# Designing a helical minibinder against a DinB-like protein

The target is a DinB-like domain-containing protein from Bacillales, and the binder is an 80-residue minibinder. Structures and outcomes here are all computed, with a model judging each predicted interface; nothing has been measured.

Target sequence: MNNRDILLEQLRTCRNENGWFTSMASAVKGLTQKQADWKSNEEMNSVHEIVRHLNFYNERYLNRFLELQIARPKVDSNDDTFEPQEGEEGSWSEAVGAYDRTLERWIEAVEQADDDRMNKWTGDLTHLTIHNAYHIGQIVLIRKQQGSWDKKYGVS

Starting binder sequence: SNAEISAEIQRLEDLLYEKENAIDDLMMQLLPFTNFIPEEEWTEEDRAEVASKESRKNRLLREADVVRAEIERLKAIRAQ

In the starting model, the binder's helix 1 does most of the work. Its Y17, E20 and N21 lie near the target's Q69 and R72, while D24 and D25 form salt bridges with the target's R60, R64 and R72. Further along, M27, M28 and L31 cover a patch that includes the target's F56, Y57, N78 and H131, and F36 rests against Y134. Helix 2 adds a smaller edge, where K57, L61, D65 and R68 meet the target's D76 and K74. Each variant below is compared with the incumbent, the best design so far, which at first is this starting design.

## 1. L31E + F36Q

Both replacements put polar side chains on the far part of helix 1. In the incumbent, L31 packs against the target's H53, N78 and H131, and F36 against Y134.

Predicted affinity hardly moves, and the starting design stays the incumbent. E31 now hydrogen-bonds to H53, H131 and H135 while still touching N78, and Q36 keeps its contact with Y134. New polar contacts probably make up for the lost greasy surface, though the pair cannot be separated.

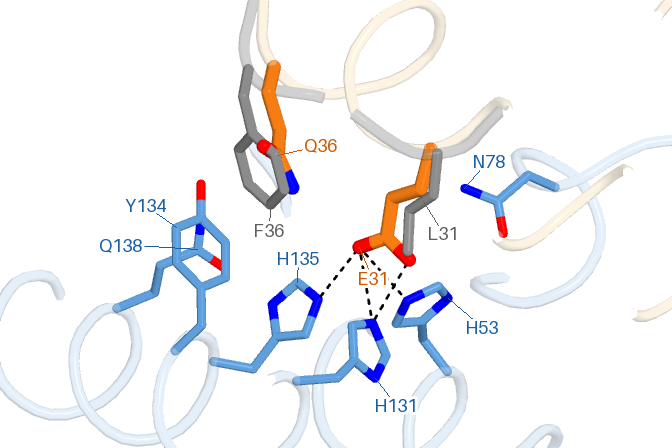
L31E and F36Q near target residues H53, N78, H131, Y134, H135 and Q138 (blue), with old side chains in gray and new ones in orange. Dashes in these pictures mark polar contacts in a single prediction; the discussion ignores those that don't recur across predictions.

## 2. D24E + D25W

These neighbors sit mid-helix 1 on the binder. D24 forms salt bridges with the target's R60 and R72; D25 pairs with R64 and hydrogen-bonds to Y61.

The variant is expected to reduce affinity by a large margin, so the incumbent is unchanged. The model finds no reliable placement for either new side chain, which leaves no contacts to interpret. One plausible factor is that D25W removes a negative charge facing an arginine-rich surface.

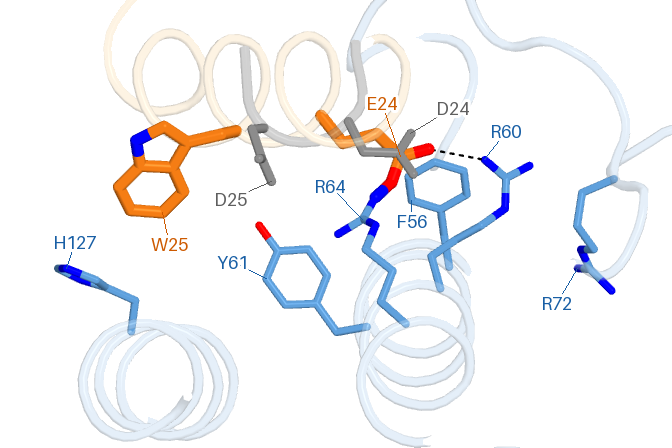
D24E and D25W beside target residues F56, R60, Y61, R64, R72 and H127.

## 3. M28Y + L31H

Both positions face the target's histidine-bearing surface. M28 packs against Y57 and H131, and L31 against H53, N78 and H131.

Predicted affinity decreases, and the starting design remains the incumbent. Y28 keeps the M28 contacts and gains hydrogen bonds, one from its own backbone to Y57 and one from its side chain to the backbone of H127. H31 hydrogen-bonds to H53 but loses H131, and the binder's M27 no longer reaches Y57. Added hydrogen bonds do not rescue this pair, and the contacts do not show which replacement costs more.

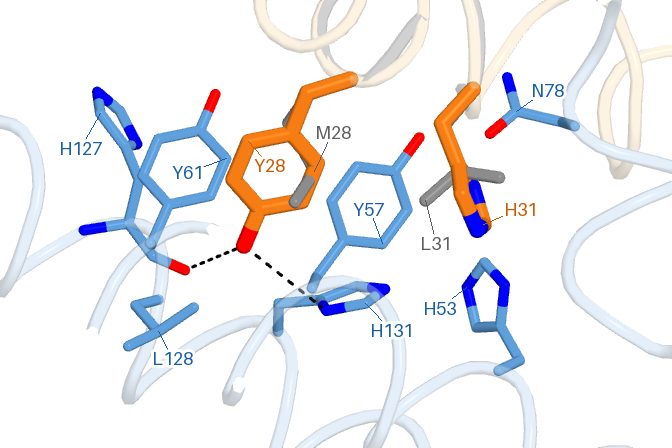
M28Y and L31H among target residues H53, Y57, Y61, N78, H127, L128 and H131.

## 4. Y17W + L31E

Here L31E returns with a different partner. Y17, near the start of the interface, packs against the target's Q69 and R72; L31 again covers H53, N78 and H131.

Predicted affinity increases, and this variant becomes the incumbent, carrying W17 and E31 forward. W17 spreads over N63, R64, L68, Q69 and R72, and its backbone hydrogen-bonds to R72. E31 makes the same hydrogen bonds to H53, H131 and H135 as before. The larger aromatic surface of tryptophan may help, but the two replacements arrive together and the gain cannot be assigned to either.

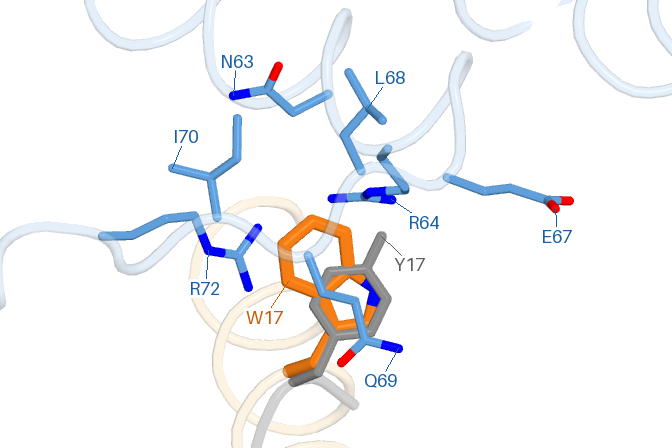
Y17W near target residues N63, R64, E67, L68, Q69, I70 and R72.

## 5. N35Q

N35 lies toward the end of the binder's helix 1 contact surface and hydrogen-bonds to the target's N78. The replacement lengthens the side chain but keeps its amide.

Little changes in predicted affinity, so the incumbent keeps N35. Q35 hydrogen-bonds to D79 instead and packs against F82, while the binder's M28 loses its touch on Y61. One polar contact seems to stand in for another.

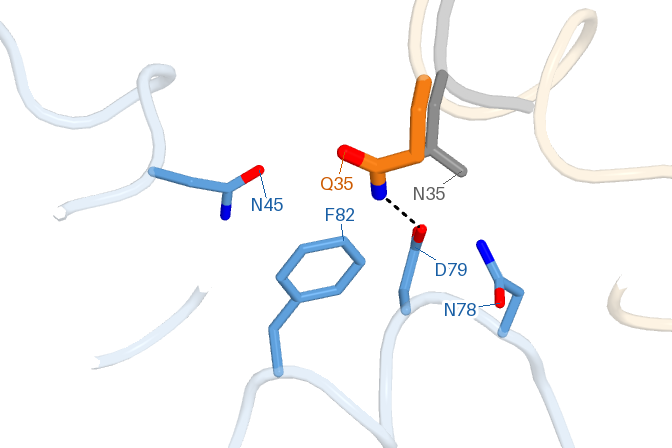
N35Q with target residues N45, N78, D79 and F82.

## 6. E31A

This replacement tests E31 alone. In the incumbent it hydrogen-bonds to the target's H53, H131 and H135 and packs against N78.

Cutting the side chain back is expected to reduce affinity, and E31 stays. A31 only grazes N78, and all three hydrogen bonds vanish. Their loss is the likely reason, since alanine has no polar group in its side chain to replace them.

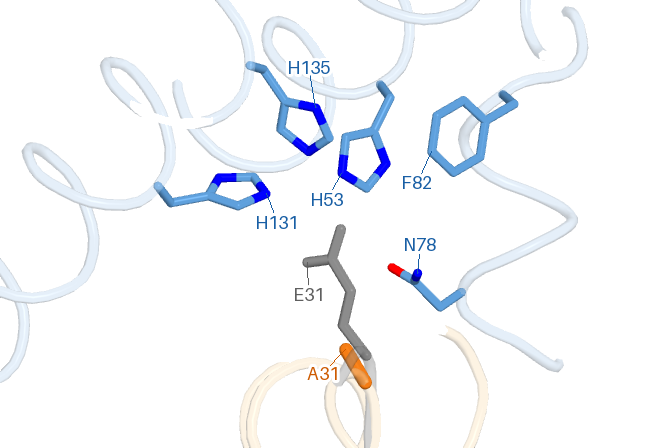
E31A with target residues H53, N78, F82, H131 and H135.

## 7. N21G + D24G

Both replacements strip a side chain from the center of helix 1. N21 packs against the target's R64, bonds to it through its backbone and also hydrogen-bonds to R72; D24 forms a salt bridge with R60.

Predicted affinity falls sharply, and the incumbent stands. Each glycine makes only slight contact with the target, and the binder's W17 loses its contacts with N63 and R72. The missing charge and polar groups probably matter, and glycine also tends to loosen helices, but the pair does not reveal how the loss divides.

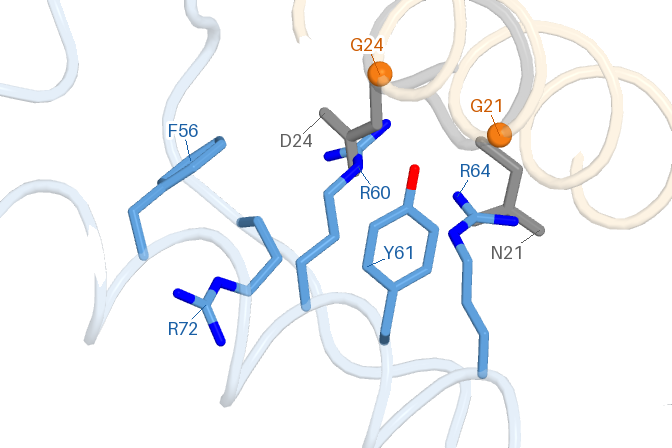
N21G and D24G with target residues F56, R60, Y61, R64 and R72.

## 8. E20Y + M28N

E20 packs against the target's R72 and forms a salt bridge with it. M28 packs against Y57, Y61 and H131.

A large drop in predicted affinity follows, leaving the incumbent in place. Neither new side chain has a dependable modelled position, so there are no new contacts to read. Losing a negative charge near R72 and a hydrophobic side chain near two tyrosines may both contribute.

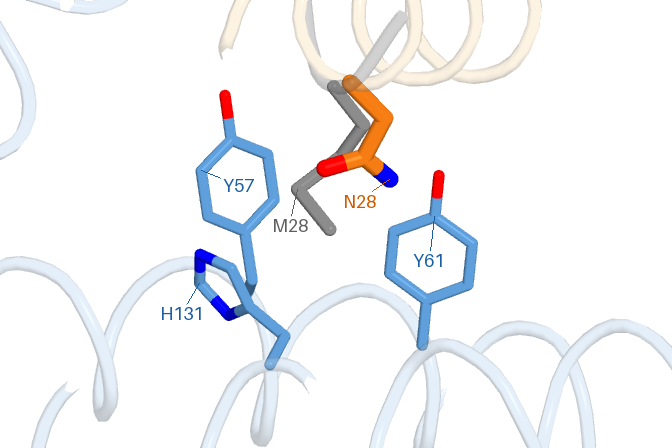
M28N, with the variant laid onto the earlier design's pose, near target residues Y57, Y61 and H131.

## 9. D14S

D14 sits at the outer edge of the interface on helix 1, where it hydrogen-bonds to the target's Q69. Serine is smaller and uncharged, yet still polar.

Predicted affinity is essentially level, and the incumbent retains D14. S14 also hydrogen-bonds to Q69, which suggests that a full charge is not needed at this spot.

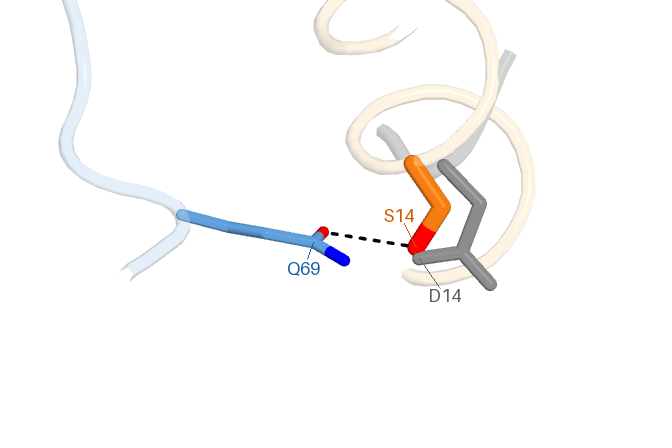
D14S with target residue Q69.

## 10. E31F

Position 31 is tried again, now with a large aromatic in place of the glutamate that hydrogen-bonds to the target's H53, H131 and H135.

The variant is expected to reduce affinity, so E31 remains in the incumbent. F31 packs widely, against H53, N78, F82, H131 and H135, but it cannot hydrogen-bond through its side chain. The binder's N35 also loses its bond to N78. Broad packing apparently does not repay the lost polar contacts.

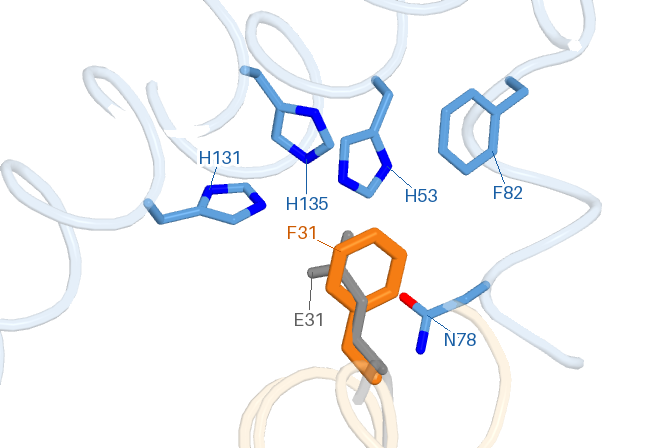
E31F with target residues H53, N78, F82, H131 and H135.

## 11. D14T

Threonine, like serine, offers a hydroxyl where D14 hydrogen-bonds to the target's Q69.

No real shift in predicted affinity appears, and D14 is kept. T14 maintains the bond to Q69, although the binder's W17 and E20 lose their packing against R72. Keeping a small polar group at position 14 seems to be enough.

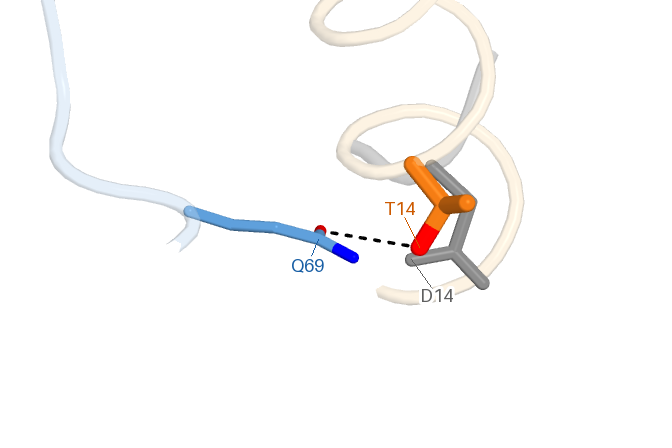
D14T with target residue Q69.

## 12. D14W + M27T

D14 hydrogen-bonds to the target's Q69. M27 is more deeply engaged, packing against F56, Y57, V75, S77 and N78.

Predicted affinity drops heavily, and the incumbent does not change. W14 packs against Q69 without the hydrogen bond, while T27 merely brushes Y57 and N78. Threonine is shorter and less greasy than methionine, so lost hydrophobic cover is a reasonable suspect, though W14 may share the blame.

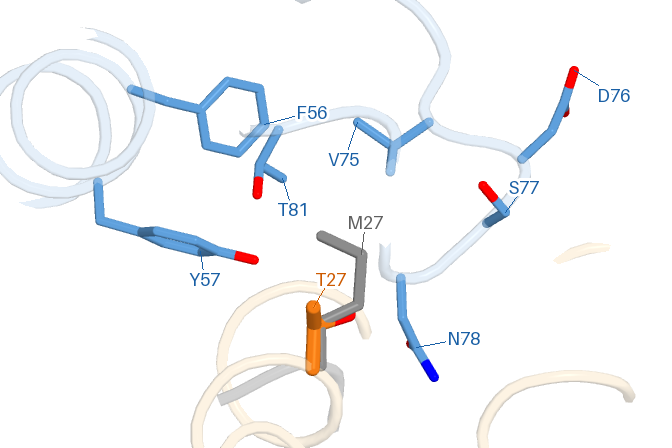
M27T with target residues F56, Y57, V75, D76, S77, N78 and T81.

## 13. W17F + N21D

W17 covers the target's N63, R64, L68, Q69 and R72. N21 packs against R64 and hydrogen-bonds to both R64 and R72.

The variant roughly ties with the incumbent, which keeps W17 and N21. F17 touches a smaller set, Q69, I70 and R72, whereas D21 adds salt bridges to R64 and R72. Added charge may offset the smaller aromatic, but neither effect is isolated.

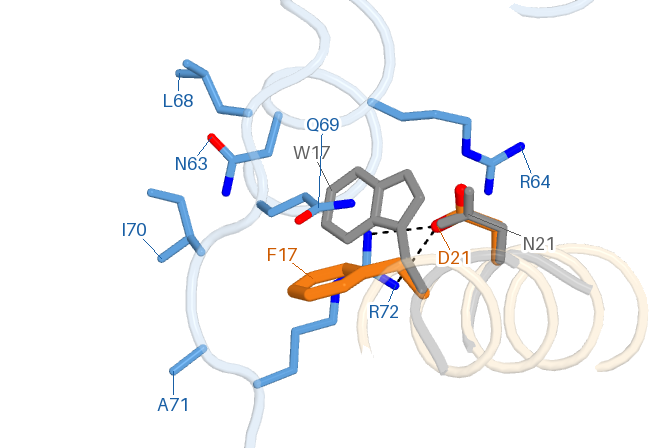
W17F and N21D with target residues N63, R64, L68, Q69, I70, A71 and R72.

## 14. D25E + R68F

D25 hydrogen-bonds to the target's Y61 and forms a salt bridge with R64. On helix 2, R68 packs against K74.

Predicted affinity decreases greatly, and the incumbent holds. E25 loses both contacts and ends up close to D124, another negative charge, while F68 finds no lasting partner. Repulsion at position 25 is a likely contributor, with the share due to R68F unknown.

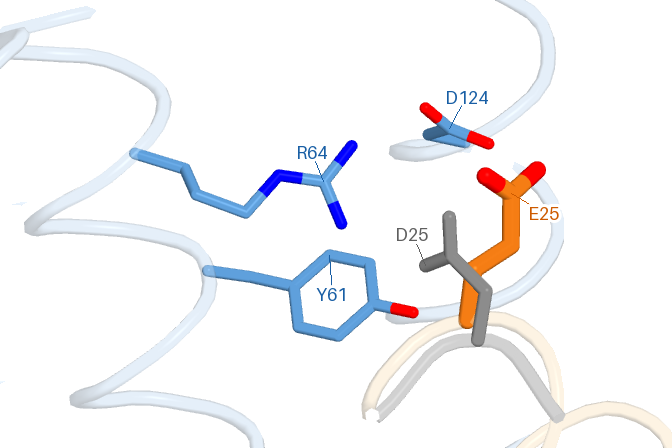
D25E with target residues Y61, R64 and D124.

## 15. E20P

E20 packs against the target's R72 and forms a salt bridge with it, from within helix 1.

Proline is expected to reduce affinity here, so E20 stays in the incumbent. P20 still packs against R72, but the salt bridge is gone. The lost charge probably matters, and proline is also a poor fit inside a helix.

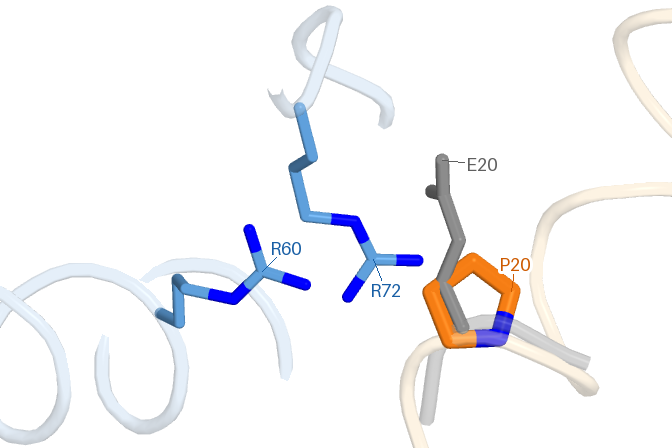
E20P with target residues R60 and R72.

## 16. D25N

This replacement keeps the approximate size of D25 but removes its charge, opposite the target's Y61 and R64.

Predicted affinity decreases, and the incumbent keeps D25. N25 hydrogen-bonds to both Y61 and R64, so contact survives while the salt bridge does not. The negative charge itself therefore seems valuable.

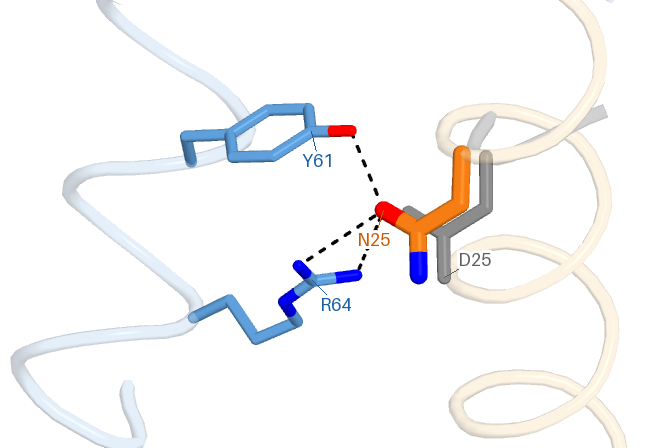
D25N with target residues Y61 and R64.

## 17. W17Y + K57T

W17 spans the target's N63, R64, L68, Q69 and R72. On helix 2, the K57 side chain hydrogen-bonds to the backbone of D76.

The pair is expected to reduce affinity, and the incumbent is retained. Y17 hydrogen-bonds to the backbone of L68 but packs only against Q69 and R72; T57 has no steady contact. Less aromatic surface and a lost lysine contact could each play a part.

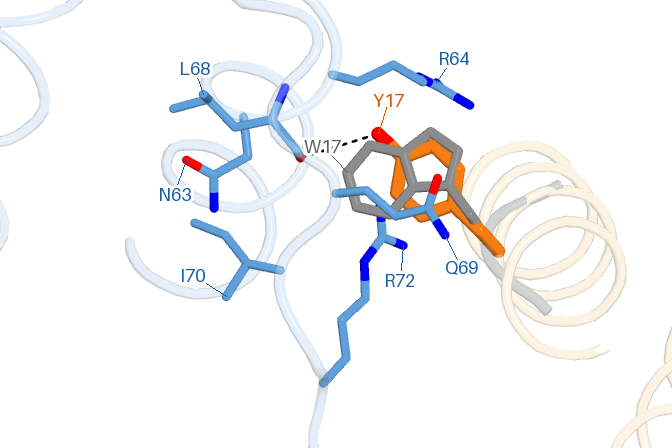
W17Y with target residues N63, R64, L68, Q69, I70 and R72.

## 18. E13L + E31Y

E13 lies at the margin, barely reaching the target's Q69. E31 makes the familiar hydrogen bonds to H53, H131 and H135.

Predicted affinity falls by a wide margin, leaving the incumbent as it was. L13 touches Q69 as lightly as E13 did, while Y31 packs against H53 and N78 without any of the hydrogen bonds. Their loss probably contributes, but the contacts do not account for so large a drop.

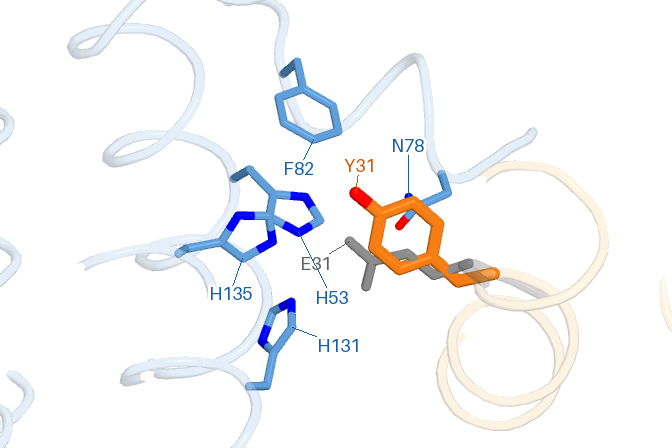
E31Y with target residues H53, N78, F82, H131 and H135.

## 19. D65Y

D65 is on helix 2, where it forms a salt bridge with the target's K74. Tyrosine takes away that charge.

Predicted affinity increases, and the variant becomes the new incumbent. Y65 makes no steady contact with the target. Elsewhere, W17 gains E67 but loses N63, L68 and its backbone bond to R72, while M27 gains a backbone hydrogen bond to N78. These contacts do not clearly explain the improvement.

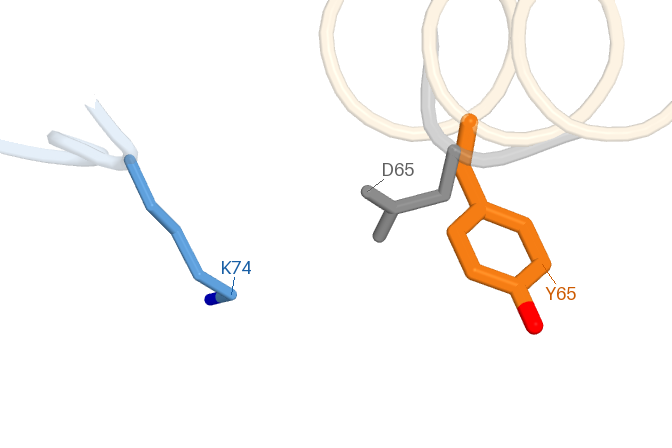
D65Y with target residue K74.

## The final design

The last incumbent is the best overall. It carries Y17W, L31E and D65Y, and its predicted affinity is far higher than that of the starting design.

Final binder sequence: SNAEISAEIQRLEDLLWEKENAIDDLMMQLEPFTNFIPEEEWTEEDRAEVASKESRKNRLLREAYVVRAEIERLKAIRAQ

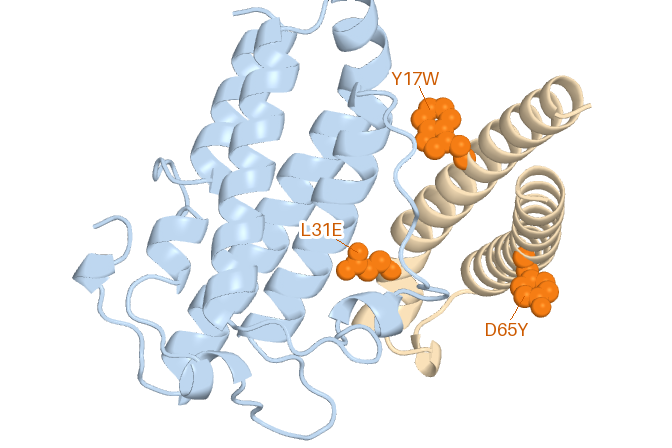
The whole final complex, with the target in pale blue, the binder in pale orange and the side chains that differ from the start as orange spheres.

## What this target wants from a binder

The predictions favor a helix that sets negative charge against the target's arginines. D25 is the clearest case: losing its charge lowers predicted affinity, and the longer glutamate does badly in a pair. E20 also looks worth keeping opposite R72, and D24 opposite R60, though D24 is only ever changed alongside a neighbor.

Near the target's H53, H131 and H135, the predictions favor glutamate at position 31. Alanine and phenylalanine each do worse alone, so hydrogen bonding appears to count for more there than packing. Between these polar zones, M27 and M28 supply hydrophobic cover around F56 and Y57; every variant that alters them loses predicted affinity, but always with a second replacement present.

Position 17 suits an aromatic that can lie over Q69 and its neighbors. Tryptophan is in the best design, but its advantage over tyrosine or phenylalanine is never isolated. Position 14 accepts small polar residues that reach Q69, and position 35 accepts either amide. On helix 2, the salt bridge from D65 to K74 is dispensable in the model, and tyrosine is preferred there for reasons the contacts leave open.

What to avoid, on these predictions, is glycine or proline within the contacting helix, uncharged residues at position 25, and trading the glutamate at 31 for greasy bulk.